Student: How does a small helical protein grip a site made mostly of loops, where acidic side chains sit among prolines and aromatic rings? The target is an SDR family oxidoreductase from Myxococcota.

Target sequence: MKTALVTGASRGLGEALVDALVARGVRVAGVARDAVALERIRARHGAAFVPIAADVGEPGAAARVAGAALGALGSLDLLVHNASALGPVPLRPLLEVGEDDLLDVLRTNLVGPHALTLRLVGAMALRGAGTVVGISSDAAVEHYPGWGVYGASKAAQDHLFGTLAAEQPDLRFITVDPGEMDTTMHADAIPEADPATLRRPADVARALLDHLDVAGSGRAALEVA

Starting minibinder: SLEAEFQRLYWELLQEYRRLKREGPAENEEIKREILKIMGKTVRAIYDLANGVSPEEAIEKFL

Co-folded model of the target and the binder:
Amino acid sequence: MKTALVTGASRGLGEALVDALVARGVRVAGVARDAVALERIRARHGAAFVPIAADVGEPGAAARVAGAALGALGSLDLLVHNASALGPVPLRPLLEVGEDDLLDVLRTNLVGPHALTLRLVGAMALRGAGTVVGISSDAAVEHYPGWGVYGASKAAQDHLFGTLAAEQPDLRFITVDPGEMDTTMHADAIPEADPATLRRPADVARALLDHLDVAGSGRAALEVA
Amino acid sequence: SLEAEFQRLYWELLQEYRRLKREGPAENEEIKREILKIMGKTVRAIYDLANGVSPEEAIEKFL
């Protein structure tokens, strides 16, 4: 593995994945909206990190991000769809979530990621190798009140990845449940959660990369020691 | 605040649900379903309080 693209790279699990990948000698392009945060990461990693300021949910972003990533990296071995939207806060019953909020979550968590995969998977298929990872959630399989639109978006991602795995057996399509992490998203969702009981993003990033060393396609819950 | 108390209750219910899921016994399915019902009432209370519903009305609806 020599090159990776990570979305949602400016904080949380995405930033931790960038750090872990660069520590393994991987050249990483990172996508996020926050150009200032991406530049801090570039200053830390130098030529090993390529910042791409974009919103993966915006129409047209996939083409621009794919072009920038392939232009800078030359090839792509790993694509991590980590950028994610929670939906409206505070969490609410699903019947209180409007059509526009649902569409916004689906654009960021499903449609944009799929459009980006479409633009990048050809380069992987030509080499007969590559891995696409989607960051899923326990909310994709459990019907936790308040998590309805978020969970629906992750269940849809899991399903698309399963189909892609069946259709593209030379590539890996992996979705992972990272568990509950100490992140801004988790704090927005559950303001009274105890951060001391949450997984650290660095530990989850390490567990994810260890999983990728041995896994085939499929959905998995990450084990963190 | 009352909203913070409901947020804390939501967190505790979620942790209990996830603990029971890891244990996996069939008898836990009834308990897990009851936890989800209470989580649903809790989410409604949090949302209603955030939108200006009185504490008294939110508690009455929760009970």

Tutor: It has to cover nonpolar surface without burying charges unpaired. Every structure and binding outcome here is a prediction from modelling the interface, not a measurement. The binder has 63 residues and meets the site with its first two helices; residues we mention from 90 upward belong to the target.

Student: The starting design is the current lead. In helix 1, its Trp11 lies against the target's Glu180, His186, Ile190, Ala193 and Leu198, and Leu14 against Tyr144. What do W11E and L14P do?

Tutor: Predicted affinity falls sharply. Glu11 keeps Ile190 and Ala193 and hydrogen-bonds to the Asp194 backbone, while Pro14 only grazes Tyr144. Losing the broad indole ring probably hurts, and proline may distort the helix.

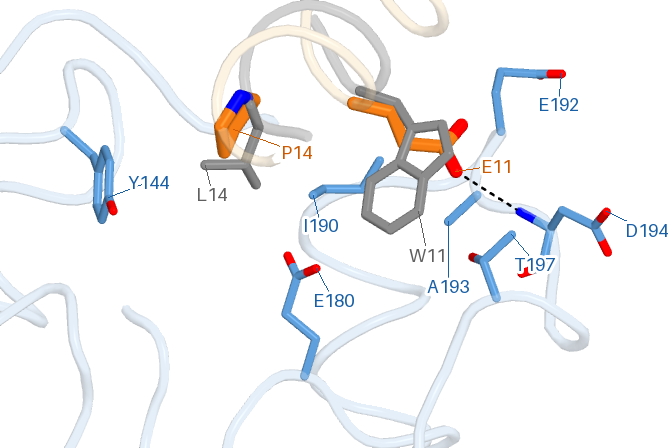
W11E and L14P, with old side chains gray, new ones orange, and target residues including Tyr144, Ile190 and Asp194 blue. Throughout, dashed lines are the polar contacts of just the one model drawn; only those that persist from model to model count as bonds in the text.

Student: What about W11L with Q15Y? The binder's Gln15, a turn along from Trp11, hydrogen-bonds to Glu180.

Tutor: That pair is expected to reduce affinity. Leu11 reaches only Ile190 and Ala193, and Tyr15 finds no lasting partner. Leucine may be too small for this patch, though either mutation could contribute.

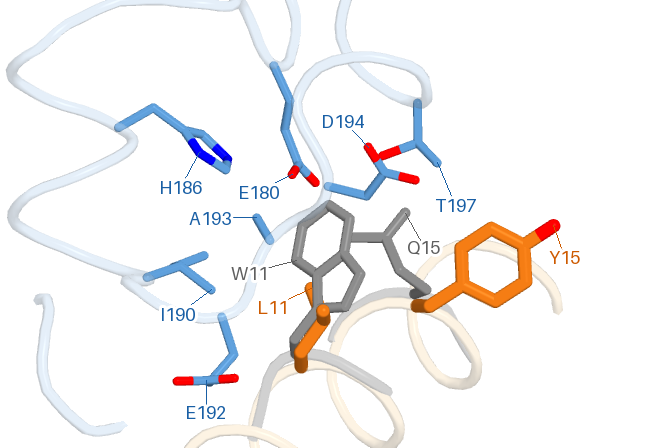
W11L and Q15Y near the target's Glu180, His186, Ile190 and Ala193.

Student: Gln7 in helix 1 rests on Pro191 and Glu192, and Met39 in helix 2 on Pro145. How do Q7N and M39R fare?

Tutor: Predicted affinity falls. Both new residues keep those partners, so the local contacts explain little. Placing arginine's charge against a nonpolar proline may be costly.

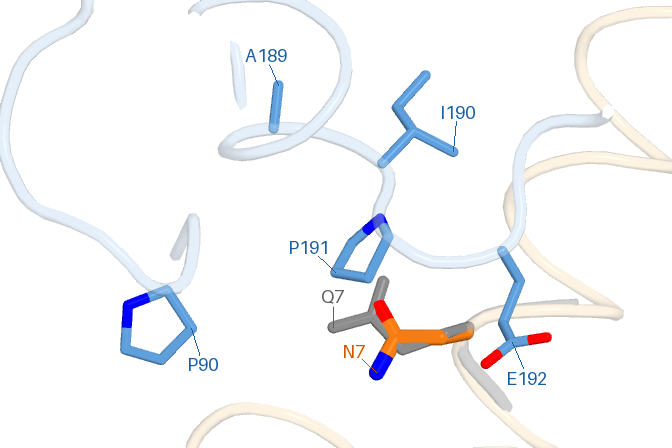
Q7N beside the target's Pro191 and Glu192.

Student: In helix 2, Gly40 skims Pro145 and Ala50 touches Pro90. What happens with G40I and A50V?

Tutor: Predicted affinity falls steeply, and the candidate cannot be placed reliably on the target. Added bulk may hold helix 2 away from the loops, but there are no dependable contacts to confirm that.

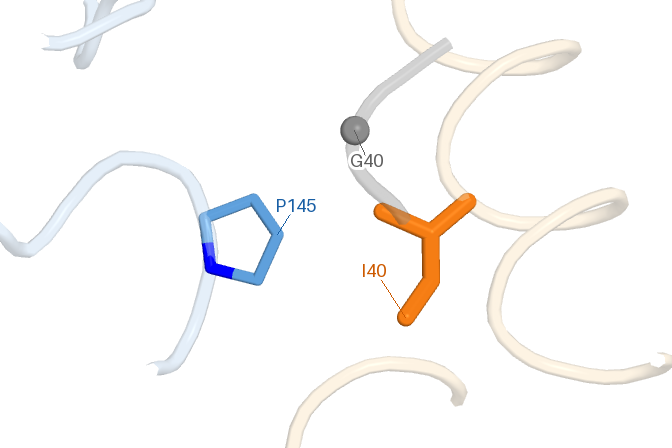
G40I laid onto the earlier design's pose, beside the target's Pro145.

Student: Suppose Q15R replaces the glutamine bonded to Glu180, and Y47D replaces the helix 2 tyrosine lying across Arg92, Pro93 and Glu96?

Tutor: This is expected to reduce affinity. Arg15 merely brushes Thr197. Asp47 forms a salt bridge with Arg92 but sits near Glu96, so repulsion and the missing ring may outweigh the new attraction.

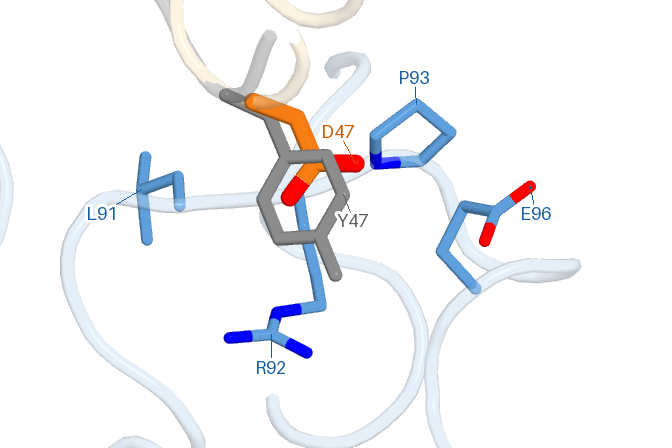
Y47D among the target's Arg92, Pro93 and Glu96.

Student: Arg18 in helix 1 forms salt bridges with Asp138 and Glu180. Val43 in helix 2 nestles among Arg92, Pro93, Pro145 and Gly146. What of R18Y with V43L?

Tutor: There is a large fall in predicted affinity, and no trustworthy binding arrangement emerges. Removing a positive charge from those acids could be responsible, as could crowding at position 43.

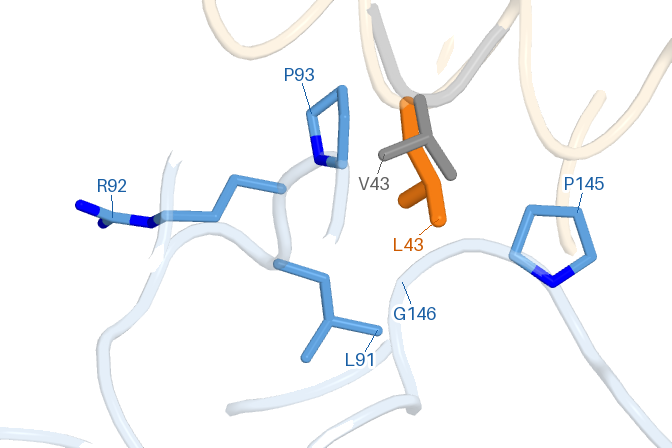
V43L laid onto the earlier design's pose, near the target's Arg92, Pro93, Pro145 and Gly146.

Student: Ala26 in a binder loop and Glu56 in helix 3 have no regular target partners. Do A26P and E56D matter?

Tutor: Predicted affinity is essentially unchanged. Neither new residue engages the target, which probably explains it. The starting design remains the current lead.

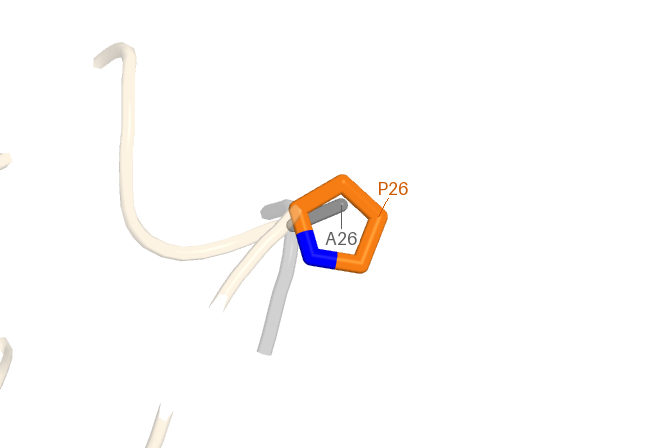
A26P, with no target residue close enough to draw.

Student: And L14K with S54D? Leu14 leans on Tyr144, while Ser54, in a binder loop, has no persistent contact.

Tutor: Predicted affinity rises, and this candidate becomes the current lead, carrying both mutations forward. Lys14 still lies against Tyr144 and adds a salt bridge to Glu180. Lysine seems suited to this spot, offering a hydrocarbon stem to the ring and a charged tip to the acid. Asp54 stays off the interface, although its contribution cannot be separated.

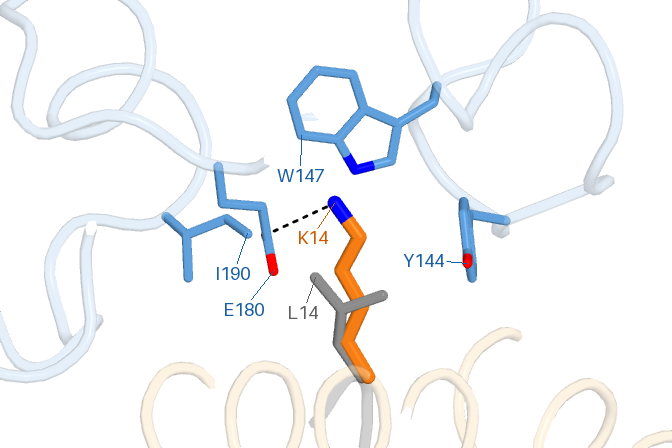
L14K near the target's Tyr144, Trp147 and Glu180.

Student: From there, what about Q7K and R44H? Gln7 touches Pro191 and Glu192; Arg44 in helix 2 touches Pro93 and forms a salt bridge with Glu96.

Tutor: Together they are expected to reduce affinity. Lys7 retains only Glu192, without a salt bridge, and His44 only Pro93. Histidine is shorter than arginine and mostly neutral, so it is probably a poorer partner for Glu96.

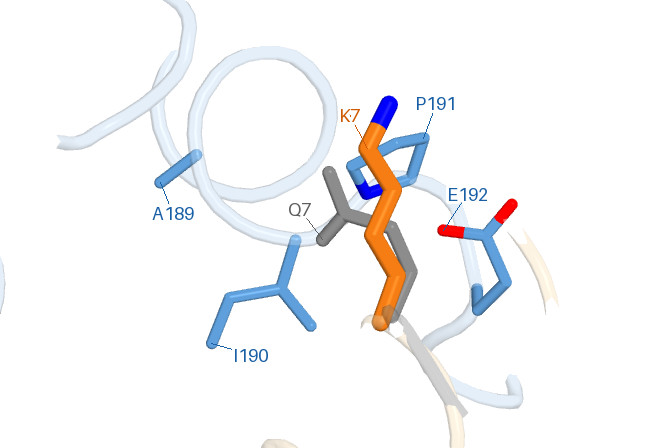
Q7K near the target's Pro191 and Glu192.

Student: Q7W and V43W put tryptophans where glutamine meets Pro191 and Glu192 and where valine sits between Pro93 and Pro145. What follows?

Tutor: Predicted affinity falls a long way. Trp7 spreads from Ala189 to Glu192, while Trp43 gains Leu91 but loses Pro93, and the binder's Arg44 fits less closely against Glu96. I suspect Trp43 is too bulky, though the pair leaves that unproven.

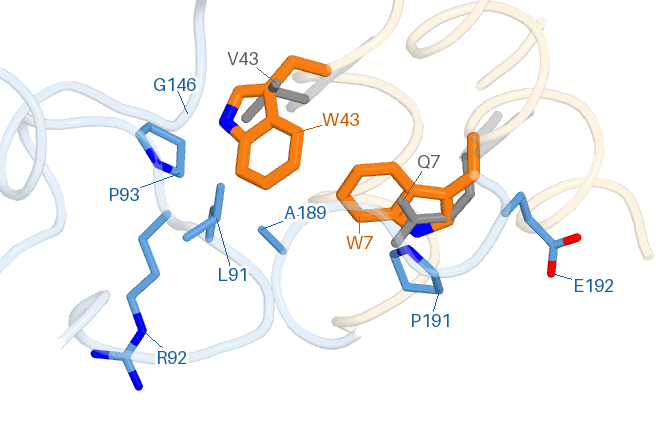
V43W and Q7W with the target's Leu91, Arg92, Pro93, Pro191 and Glu192.

Student: Lys21 in helix 1 pairs with Asp138 and Glu142, and Gln15 still bonds to Glu180. How does Q15R do alongside K21R?

Tutor: Predicted affinity holds about level, so neither is kept. Arg21 preserves the salt bridges, and Arg15 rests on Thr197. Either positive residue seems to serve at 21. This also hints that Y47D was the costlier mutation when it accompanied Q15R.

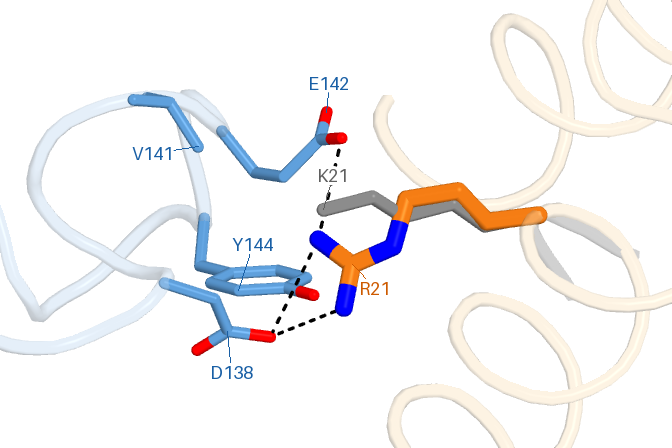
K21R beside the target's Asp138 and Glu142.

Student: In the current lead, Lys14 meets Tyr144 and Glu180, and Met39 covers Tyr144 and Pro145. What do K14R and M39E give?

Tutor: A fall in predicted affinity. Arg14 keeps Tyr144 but loses the salt bridge, and Glu39 touches only Pro145. Geometry may matter as well as charge at 14, and a carboxylate probably suits those rings less than methionine does.

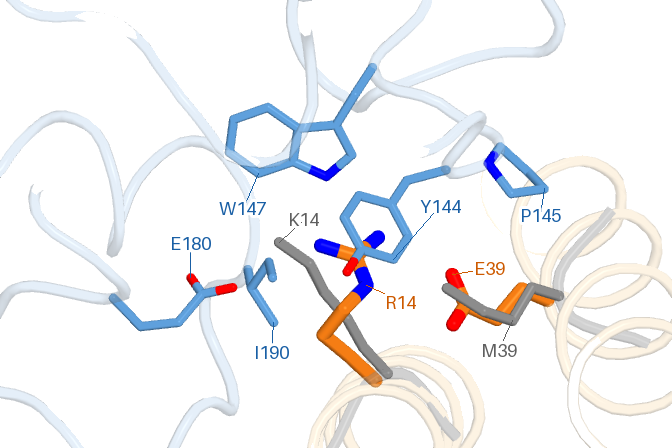
K14R and M39E near the target's Tyr144, Pro145 and Glu180.

Student: What about Q7Y, at the contact with Pro191 and Glu192, plus K32L? Lys32 in helix 2 has no stable target partner.

Tutor: These are expected to enhance affinity, and both pass into the current lead. Tyr7 keeps the same partners, and Leu32 does not engage the target. Trp11 gains a hydrogen bond to Thr197, Gln15 trades Glu180 for Thr197, and Lys21 loses its bridge to Asp138. The tyrosine ring may fit well against proline, or leucine may steady the helix; the contacts do not settle which.

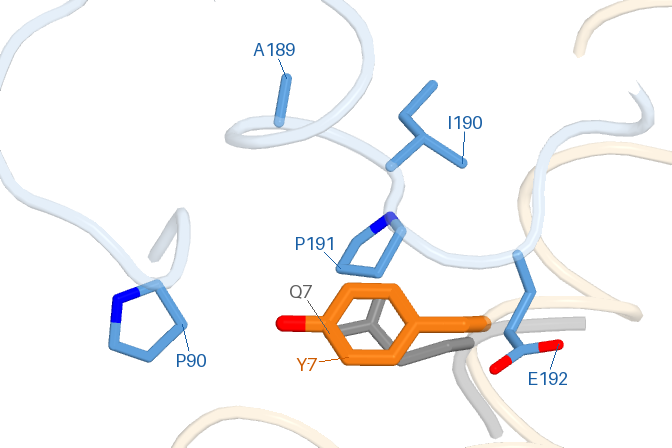
Q7Y beside the target's Pro191 and Glu192.

Student: The binder's Tyr10 touches Ile190 and hydrogen-bonds to Trp147 and the Pro145 backbone. Its neighbour Trp11 covers the patch around Ile190, now including Thr197. How do Y10L and W11T fare?

Tutor: Predicted affinity falls sharply. Leu10 touches Trp147 without hydrogen bonding, Thr11 hardly reaches Ile190, and the binder's Arg8 loses its salt bridge to Glu192. The smaller residues apparently cannot replace the rings' combination of broad surface and polar groups.

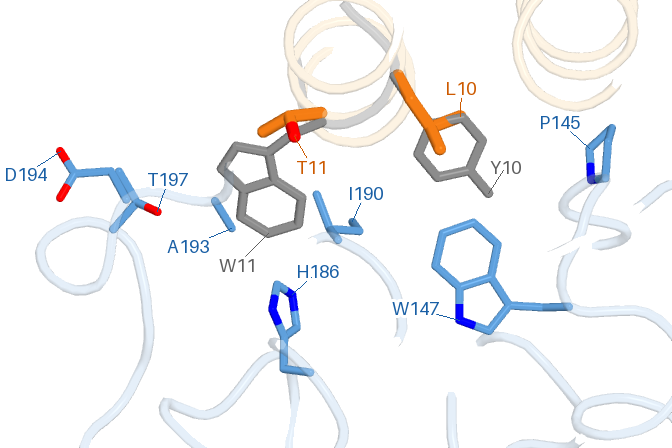
W11T and Y10L near the target's Pro145, Trp147, Ile190 and Thr197.

Student: And W11E at that same patch, combined with V43L where valine sits between Pro93 and Pro145?

Tutor: They are expected to reduce affinity greatly. Glu11 holds only Ile190. Leu43 keeps valine's partners and adds Leu91, while Arg44 loosens against Glu96. Every candidate replacing Trp11 fares worse, which points toward the missing indole, though each carries another mutation.

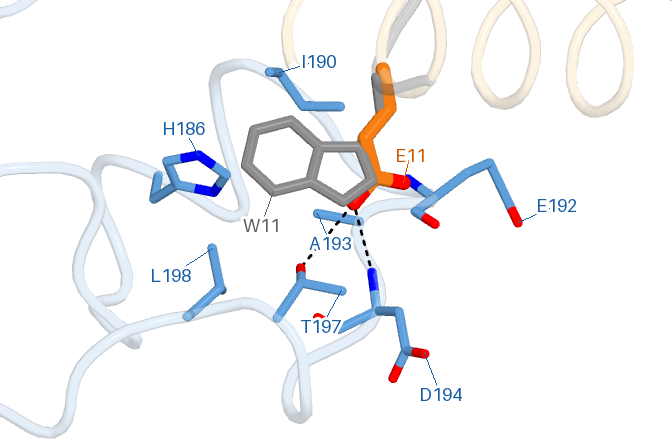
W11E among the target's His186, Ile190, Ala193 and Leu198.

Student: Leu36 in helix 2 lies against Tyr144. What if L36K accompanies V43A, shrinking the valine between those prolines?

Tutor: Predicted affinity falls. Lys36 leaves Tyr144 for His143 and a salt bridge with Glu142. Ala43 scarcely reaches its neighbours, and the binder's Tyr47 loses Pro93. The new charge pair seemingly cannot repay the lost nonpolar contact.

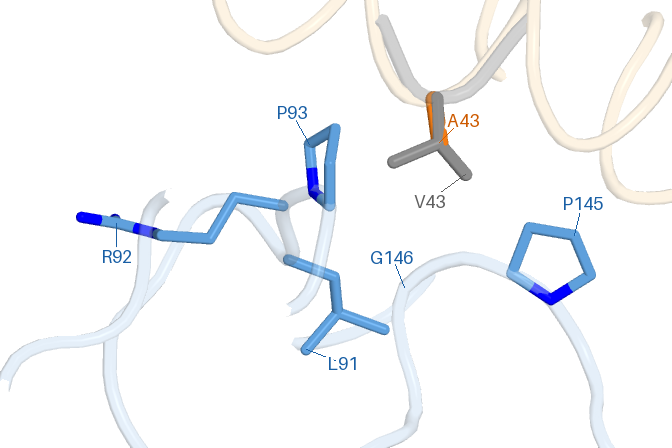
V43A near the target's Leu91, Pro93 and Pro145.

Student: Which design comes out best overall?

Tutor: The one carrying Q7Y, L14K, K32L and S54D. Its predicted affinity is far above the start's, and its interface is modelled with confidence.

Final sequence: SLEAEFYRLYWELKQEYRRLKREGPAENEEILREILKIMGKTVRAIYDLANGVDPEEAIEKFL

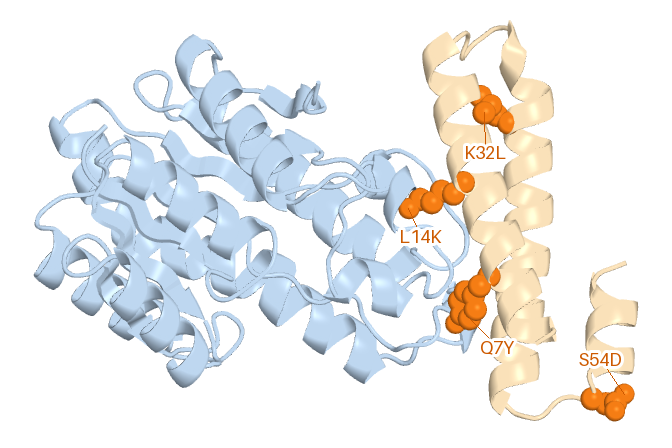
The final complex, with the target pale blue, the binder pale orange, and side chains that differ from the start as orange spheres.

Student: So what does this target want from a binder?

Tutor: Since the mutations come in pairs, individual roles are inferences. On helix 1, the predictions favor aromatic residues: Tyr7 against Pro191, Tyr10 bonding to Pro145 and Trp147, and Trp11 across the patch around Ile190. They also favor positive side chains facing the target's acids, with Arg8 at Glu192, Lys14 at Glu180, Arg18 at Asp138 and Glu180, and lysine or arginine at 21 near Glu142.

On helix 2, they favor nonpolar Leu36 and Met39 around Tyr144 and Pro145, a valine-sized residue at 43, and Arg44 and Tyr47 beside Pro93 and Glu96. They argue against shrinking Trp11, putting proline within helix 1, enlarging positions 40 and 50 together, or placing acids at binder positions 11, 39 and 47.